Reading an antibody interface on a thioesterase

An arginine on one strand of a Pseudomonadota thioesterase sat within reach of two antibody aspartates, in a site crowded with charges of both signs. That thioesterase was the target, and the binder was an antibody Fv. Every structure and effect on binding described here came from computation, not experiment.

Target sequence: MNDTLTYRGAVYPWHCDHMGHMNVMWYVGKFDEATWQLFSLLGLAPSRLRAEGAGMAAVEQRIEYRRELHAGDVLSIHSRVLELKDKSIEFRHEMRNDETGEIAAVTTLVGVHLDTLARRARAFPADIRERIDAWRAAEARE

Starting antibody: VH: EVQLVESGGGLIQPGGSLRLSCVVSGFTISKNAMSWIRQAPGKGLEWVSVIYQRGVTHYADSVKGRFTISRDSSQNTLYLQMNSLRAEDTAVYYCARTGSTFGAWGQGTLVTVSS VL: DIQMTQSPSPLSASVGDRVTITCQASQDIFSDLNWYQQKPGKAPKLLIHDYKYRVAGVPSRFSGSGSGTDFTFTISSLQPEDIATYYCQQRMHHPWTFGGGTKVEIK

Modelled complex:
């Protein structure tokens, strides 16, 4: 099973609180950036969603904060799809301190595919479902 | 497709040295974390070492100071230098592509440490 | 270091039986547990990742559950091809550790 690189960056002083630790809001923010990178790779780019009258909404997120990050630390996020349902996708992001190799935080999210006009869940288009299924099958063949 | 092929195993006396190789195809070794995992005959699995994309390494306590993981990106090859070998190092050694799981494994190479 | 205690070992069952294997971590590993199947002479194969998610192509008779320190792997109806040794593995902290393994045999 191969995880996908969805974010690479550094921790800057303005990301940190007065204790010198990266603030929780920036963990969440960097995970959000990784989510859109993952969606783009899966074919769920914002431009396509808008053109189809669709959206993606996070309906559940669990974050496990494991290690502090400090200004000057470098990090990456690696992601995978956990489960694909008719109208929802569950996925995981793992944030790693790239100088130590240790995991700083992990998040699991459930995203729902929406019809923005009807304001209700909508099934993923067949081509998107096939693309995500192919993605997951490629990971399994490892 | 993805393949990992270990080599360099064999019979060695205690105190000796041996270098294992793992030639990788289907992905770029320097863009992935890589591990060695071993299994003594009839026993369970033991993680030995990892090297991350930027070269950071970790080792199991049982091999720390004696084994060195490394790689050669130009040859797409992972190495394990094993020094001061002991009888308890006798095992099949697997290389594996490493992420949140060990998703791709080689076939393994047998190292036997015996006098 | 996180110790992984796996039971039972070994296990004998009949075709069609429900098989349950447990894995206990010496400290909280959240959801960072994987299950591997190893057949004789072969490298391990990942079946379940992140404690409960099946790898694509793994039969639905395989499942995982649990959290924190206590995890369970279940084969709902044992098949002849399921004869193998099963390992749990934590990915929470280095050094990464495996359970001792559960060899599943057909009676």
């Amino acid at each position: 099973m191969n995880d996908t690189l969805t974010y690479r960056g550094a921790v800057y002083p303005w990301h940190c609180d007065h204790m010198g630790h990266m603030n929780v809001m920036w963990y969440v923010g960097k995970f959000d950036e990784a989510t859109w990178q993952l969606f783009s790779l899966l074919g769920l780019a914002p431009s396509r969603l808008r053109a189809e009258g669709a959206g993606m909404a996070a309906v559940e997120q669990r974050i496990e904060y494991r290690r502090e990050l400090h200004a000057g630390d470098v990090l990456s996020i690696h992601s995978r799809v956990l489960e694909l349902k008719d109208k929802s996708i569950e996925f995981r992001h793992e944030m790693r301190n790239d100088e130590t190799g240790e995991i700083a935080a992990v998040t699991t999210l459930v995203g729902v595919h929406l019809d923005t006009l009807a304001r209700r869940a909508r099934a993923f288009p067949a081509d998107i479902r096939e693309r995500i299924d192919a993605w997951r099958a490629a990971e399994a063949r490892e | 497709e993805v393949q990992l092929v270990e080599s360099g195993g064999g019979l060695i006396q205690p105190g000796g040295s041996l270098r294992l190789s793992c030639v990788v195809s289907g992905f770029t070794i320097s863009k992935n974390a890589m591990s060695w995992i071993r299994q003594a005959p009839g026993k369970g699995l033991e993680w030995v070492s990892v090297i991350y994309q930027r070269g950071v390494t970790h080792y199991a306590d049982s091999v720390k100071g004696r084994f060195t993981i490394s790689r050669d990106s130009s040859q797409n090859t992972l190495y394990l230098q094993m020094n001061s070998l002991r009888a308890e190092d006798t095992a099949v050694y697997y290389c594996a592509r490493t992420g949140s799981t060990f998703g791709a494994w080689g076939q393994g190479t047998l190292v036997t440490v015996s006098s | 270091d996180i110790q992984m205690t796996q039971s039972p070992s070994p296990l004998s069952a009949s075709v069609g039986d429900r098989v349950t294997i447990t894995c206990q971590a010496s400290q909280d590993i959240f959801s960072d547990l994987n299950w591997y199947q190893q057949k004789p002479g072969k490298a391990p194969k990942l079946l379940i990742h992140d404690y409960k998610y099946r790898v694509a192509g793994v039969p639905s008779r395989f499942s995982g559950s649990g959290s924190g320190t206590d995890f369970t792997f279940t084969i709902s109806s044992l098949q002849p091809e399921d004869i193998a040794t099963y390992y749990c593995q934590q990915r929470m902290h280095h050094p990464w550790t495996f359970g001792g393994g559960t060899k599943v045999e057909i009676k």

Numbering runs sequentially along each chain. Antibody residues are marked heavy or light, and unmarked residues, such as that arginine, R92, belong to the target.

Round 1 combined R to D at heavy position 97, F to L at light 30 and D to G at light 32. Predicted binding weakened relative to the start. Heavy 97, in CDR-H3, lost its salt bridge to E142, and light 32, in CDR-L1, lost those to R66 and R92. Light L30 still lay against E64. The broken charge pairs were a plausible cause, although the pose also shifted.

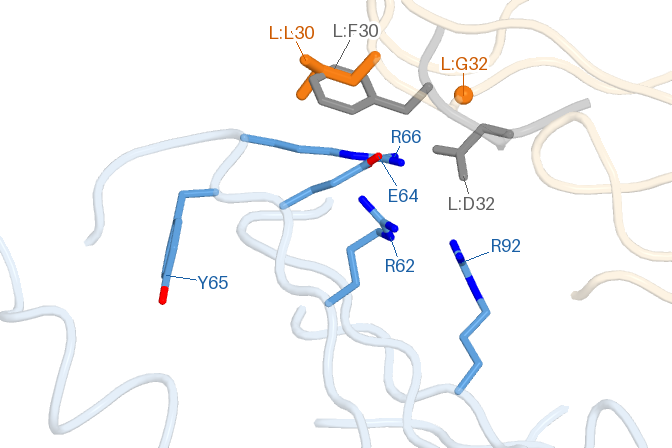
Light F to L at 30 and D to G at 32 near E64, R66 and R92, with old side chains gray, new ones orange and target residues blue. The close-ups each come from a single predicted structure, whose polar contacts are dashed; the discussion ignores those that don't recur across predictions.

Round 2 made three heavy edits: N to R at 32, V to T at 56 and S to N at 100. They pushed modelled binding sharply downward. Heavy R32 gained a salt bridge to E142, but heavy T56 made little contact, and heavy N100 merely rested on R80 where serine had hydrogen-bonded to D3 and R80. The blame could not be apportioned.

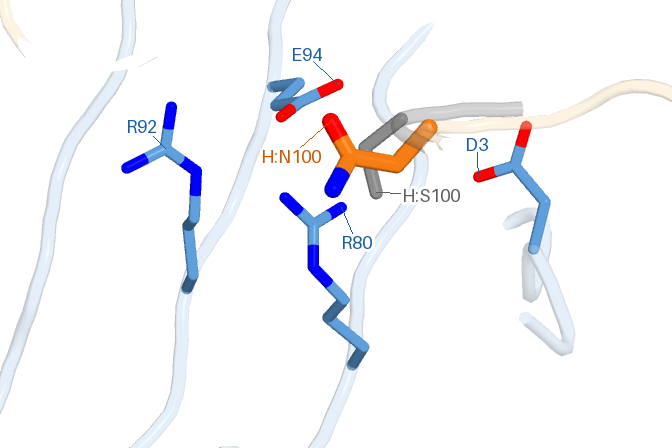
Heavy S to N at 100, with D3, R80, R92 and E94.

Round 3 tried G to N at heavy 99 and A to V at light 56, and the variant was predicted to bind better. Both small residues had only grazed the target. Now heavy N99 packed against D3, and light V56, in CDR-L2, against the helical R136 and A137. Added bulk may have filled gaps at either place. This design became the current lead.

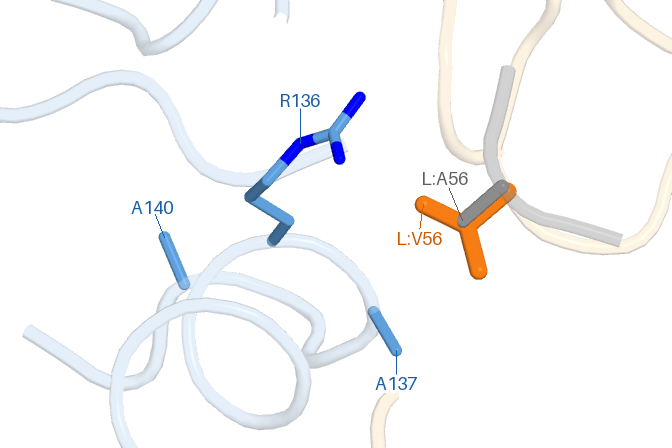
Light A to V at 56, beside R136, A137 and A140.

In round 4, incorporating N to R at heavy 32 and H to R at light 93 reduced expected affinity. Heavy 32, in CDR-H1, exchanged a hydrogen bond to the E142 backbone for a salt bridge. Light 93, in CDR-L3, gave up its hydrogen bond to R67 and set a positive charge beside it, a repulsion that may have outweighed the new bridge.

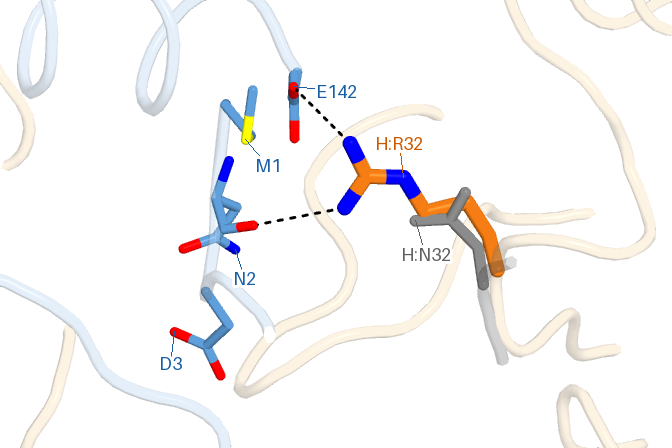
Heavy N to R at 32, with N2 and E142.

Round 5 paired N to Y at heavy 32 with H to N at light 93. Predicted binding was about unchanged relative to the current lead. Heavy Y32 let go of E142 and found no stable partner, while light N93 preserved the hydrogen bond to R67. The bond to the E142 backbone therefore seemed dispensable. Neither edit was kept.

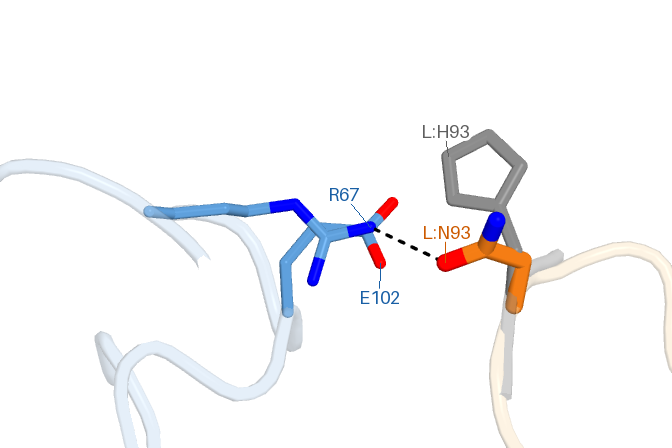
Light H to N at 93, with R67 and E102.

Round 6 introduced Y to R at heavy 52 and S to I at heavy 100, which drove computed binding down. In CDR-H2, heavy Y52 had lain against R96 and hydrogen-bonded to the G101 backbone. Arginine lost that bond and brought like charges together. Heavy I100 still touched D3 and R80, but its hydrocarbon side chain could not replace serine's hydrogen bonds.

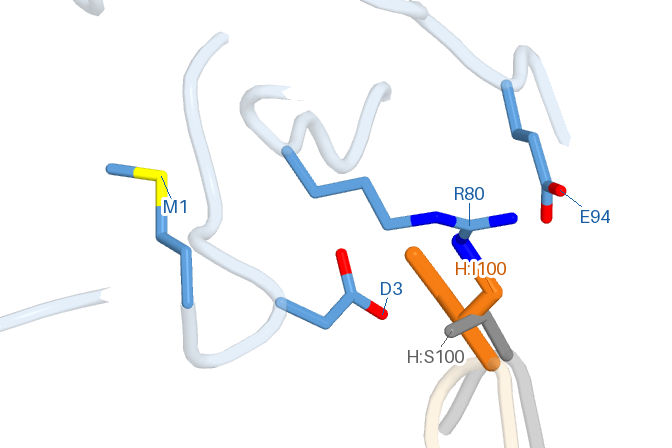
Heavy S to I at 100, with D3, R80 and E94.

The round 7 variant, with Y to W at heavy 52 and N to V at heavy 99, was impaired in predicted binding. Tryptophan still covered R96 and G101 but lacked the backbone hydrogen bond, while valine touched H78 as well as D3. Aromatic bulk alone was perhaps not enough at heavy 52, though the valine could also have cost something.

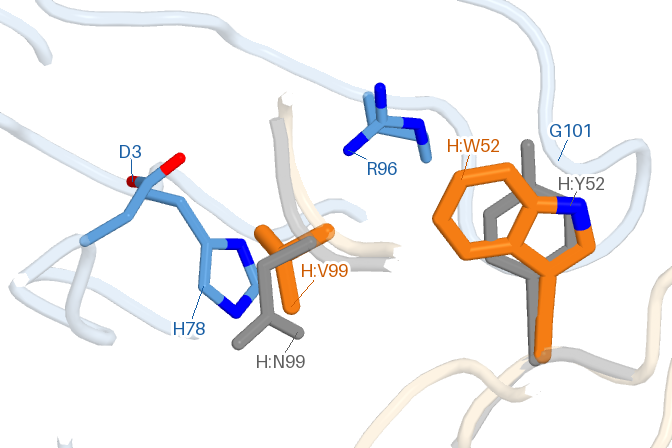
Heavy Y to W at 52 and N to V at 99, with D3, H78, R96 and G101.

In round 8, Y to K at heavy 52 together with Y to F at light 53 lowered modelled affinity. Lysine replaced the ring's packing with a positive charge near R96. Light F53 stayed against L82 and E90 but, having no hydroxyl, lost the hydrogen bond to E90. Either loss could have mattered.

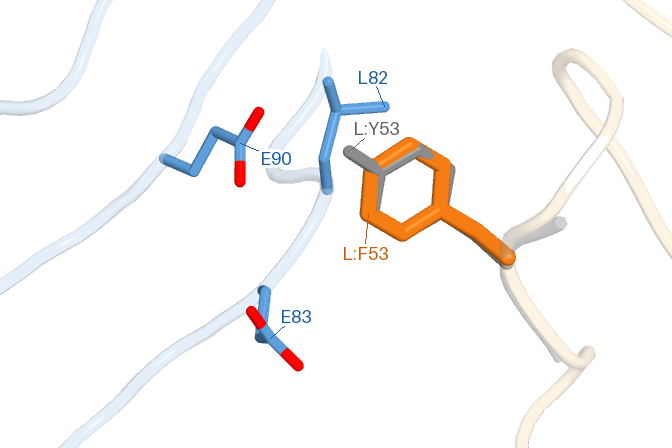
Light Y to F at 53, with L82, E83 and E90.

Round 9 combined Y to I at heavy 52 with H to D at light 93. Predicted binding fell below that of the current lead. Isoleucine left R96 and only brushed the loop around G101. Light D93 formed a salt bridge with R67 but also approached the acidic E102, so its charge was probably a mixed benefit.

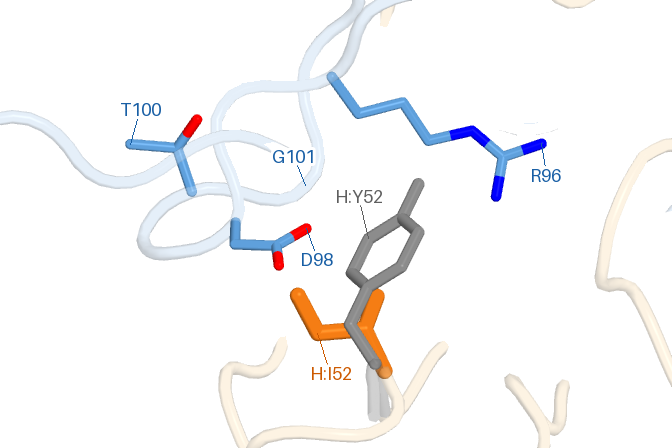
Heavy Y to I at 52, with R96, D98, T100 and G101.

Round 10 made two light edits, R to Y at 91 and H to N at 93, and they moved computed binding upward. Light R91 had paired with E94 at the price of sitting near R80 and R92. Tyrosine hydrogen-bonded to all three and packed against I103, while light N93 kept the bond to R67. A neutral hydroxyl can both donate and accept hydrogen bonds, which plausibly suited this patch of mixed charge, though neither edit was tested alone. Both entered the current lead.

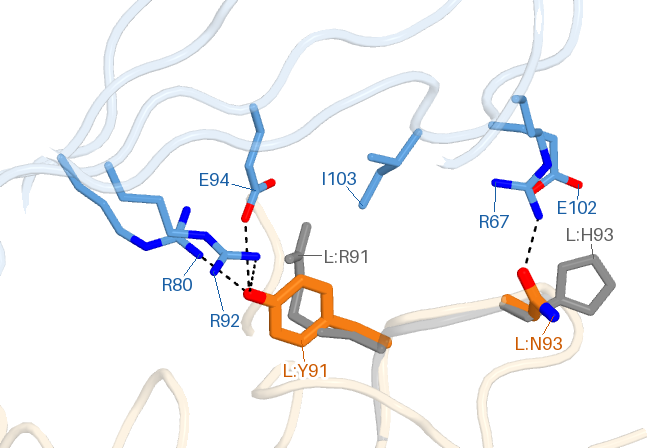
Light R to Y at 91 and H to N at 93, with R67, R80, R92, E94 and I103.

Round 11 tried K to N at heavy 31, V to A at heavy 56 and F to D at light 30. In predicted binding, the variant was essentially unchanged. Heavy N31 still touched E142, and heavy A56 kept T100 while losing E99. Light D30 gained salt bridges to R62 and R66 but lay beside E64, so attraction and repulsion may have cancelled. The current lead stood.

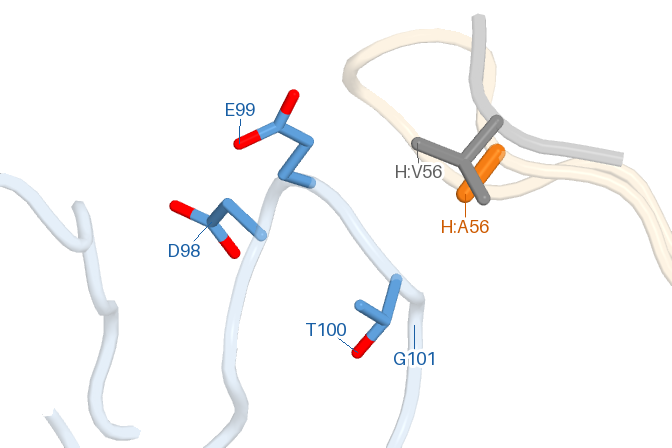
Heavy V to A at 56, with E99 and T100.

In round 12, incorporating R to G at heavy 54, V to A at heavy 56 and F to Y at light 30 scarcely altered expected affinity. Glycine gave up a salt bridge to D98, alanine again kept only T100, and tyrosine covered E64 and R66 as phenylalanine had. The D98 bridge seemed to be worth little, and the edits were set aside.

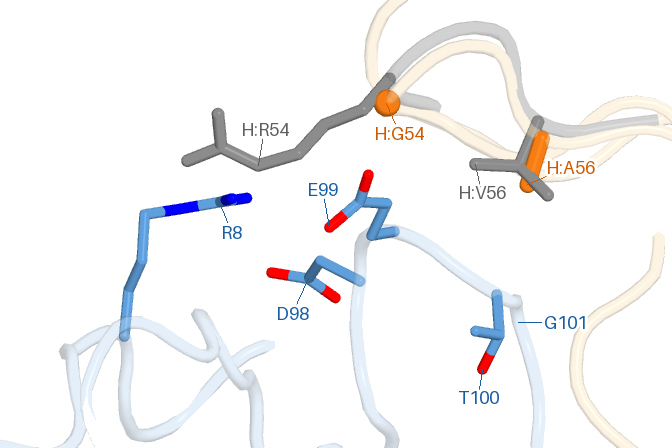
Heavy R to G at 54 and V to A at 56, with R8, D98, E99 and T100.

Round 13 paired I to V at heavy 29 with R to A at heavy 54. Modelled binding stayed about level with the current lead, which was retained. Heavy 29 had no lasting target contact in either form. Alanine removed both the attraction to D98 and a like-charge approach to R8, a possible trade-off that also fitted the glycine result.

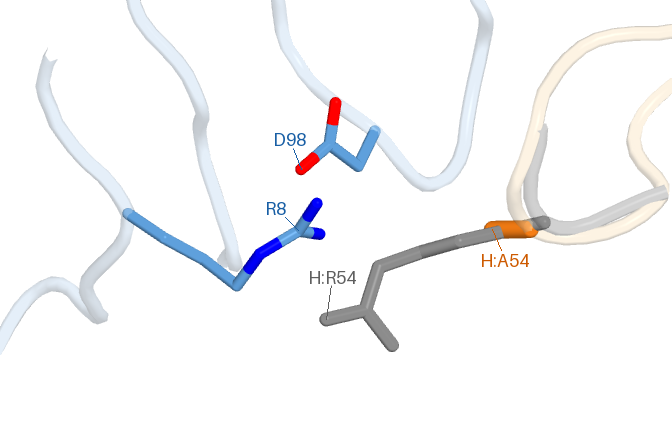
Heavy R to A at 54, with R8 and D98.

Round 14 combined V to A at heavy 56, F to S at light 30 and M to Y at light 92. These pushed predicted binding upward. Light S30 hydrogen-bonded to E64, where a nonpolar ring had rested, and light Y92 packed against R66, which methionine had hardly reached. Heavy A56 held only T100, as in two level rounds. That hinted at the light edits without isolating them, and all three were carried forward.

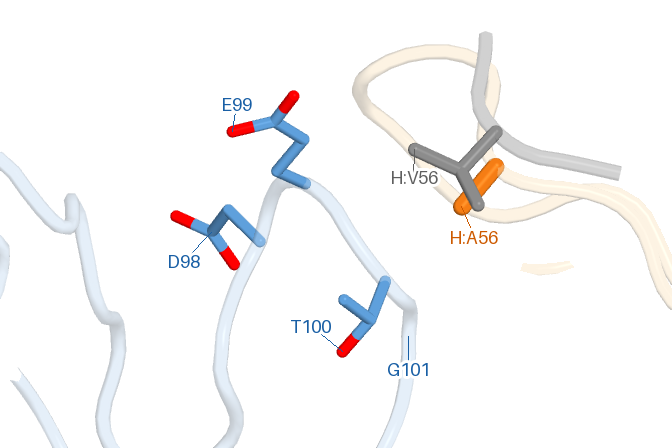
Heavy V to A at 56, beside the loop from D98 to G101.

The round 15 variant, with Y to S at heavy 52 and V to L at light 56, was severely impaired in computed binding. Leucine kept valine's contacts with R136 and A137. Serine made no stable contact, whereas tyrosine had packed against R96 and G101 and hydrogen-bonded to R96. The missing tyrosine was the likelier cause, consistent with every other replacement there.

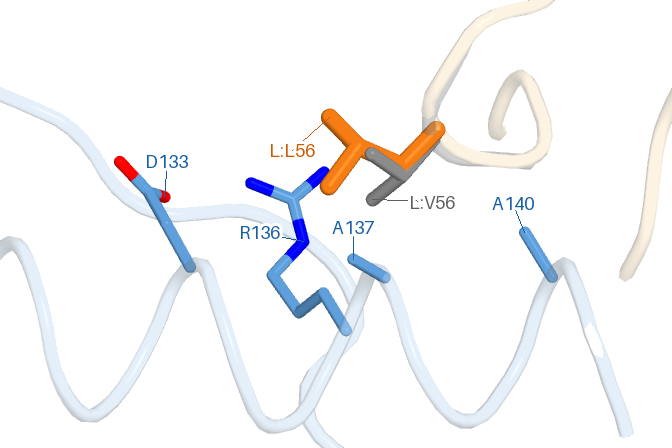
Light V to L at 56, with R136, A137 and A140.

The best design was that of round 14, predicted to bind far better than the start. It carried heavy A56 and N99, and light S30, V56, Y91, Y92 and N93.

Final antibody: VH: EVQLVESGGGLIQPGGSLRLSCVVSGFTISKNAMSWIRQAPGKGLEWVSVIYQRGATHYADSVKGRFTISRDSSQNTLYLQMNSLRAEDTAVYYCARTNSTFGAWGQGTLVTVSS VL: DIQMTQSPSPLSASVGDRVTITCQASQDISSDLNWYQQKPGKAPKLLIHDYKYRVVGVPSRFSGSGSGTDFTFTISSLQPEDIATYYCQQYYNHPWTFGGGTKVEIK

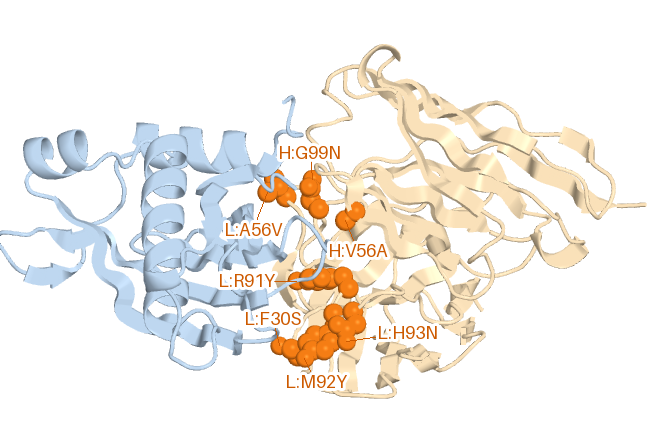
The final complex, with the target pale blue, the binder pale orange and side chains that differ from the start as orange spheres.

Overall, the predictions favored meeting this target's charged strands with tyrosines and well-placed aspartates: tyrosine at heavy 52 against R96, at light 91 among R80, R92 and E94, at light 92 on R66 and at light 53 by E90, with light D32 and D50 pairing with arginines. They favored small, neutral hydrogen-bonding side chains at heavy 100, light 30 and light 93, and modest bulk at heavy 99 and light 56, while heavy 54 and 56 tolerated trimming. Since edits always came in groups, these preferences remained inferences. The changes to avoid appeared to be replacing heavy Y52, enlarging heavy S100, stripping or reversing the charges at light 32 and heavy 97, and placing positive charge beside the target's arginines.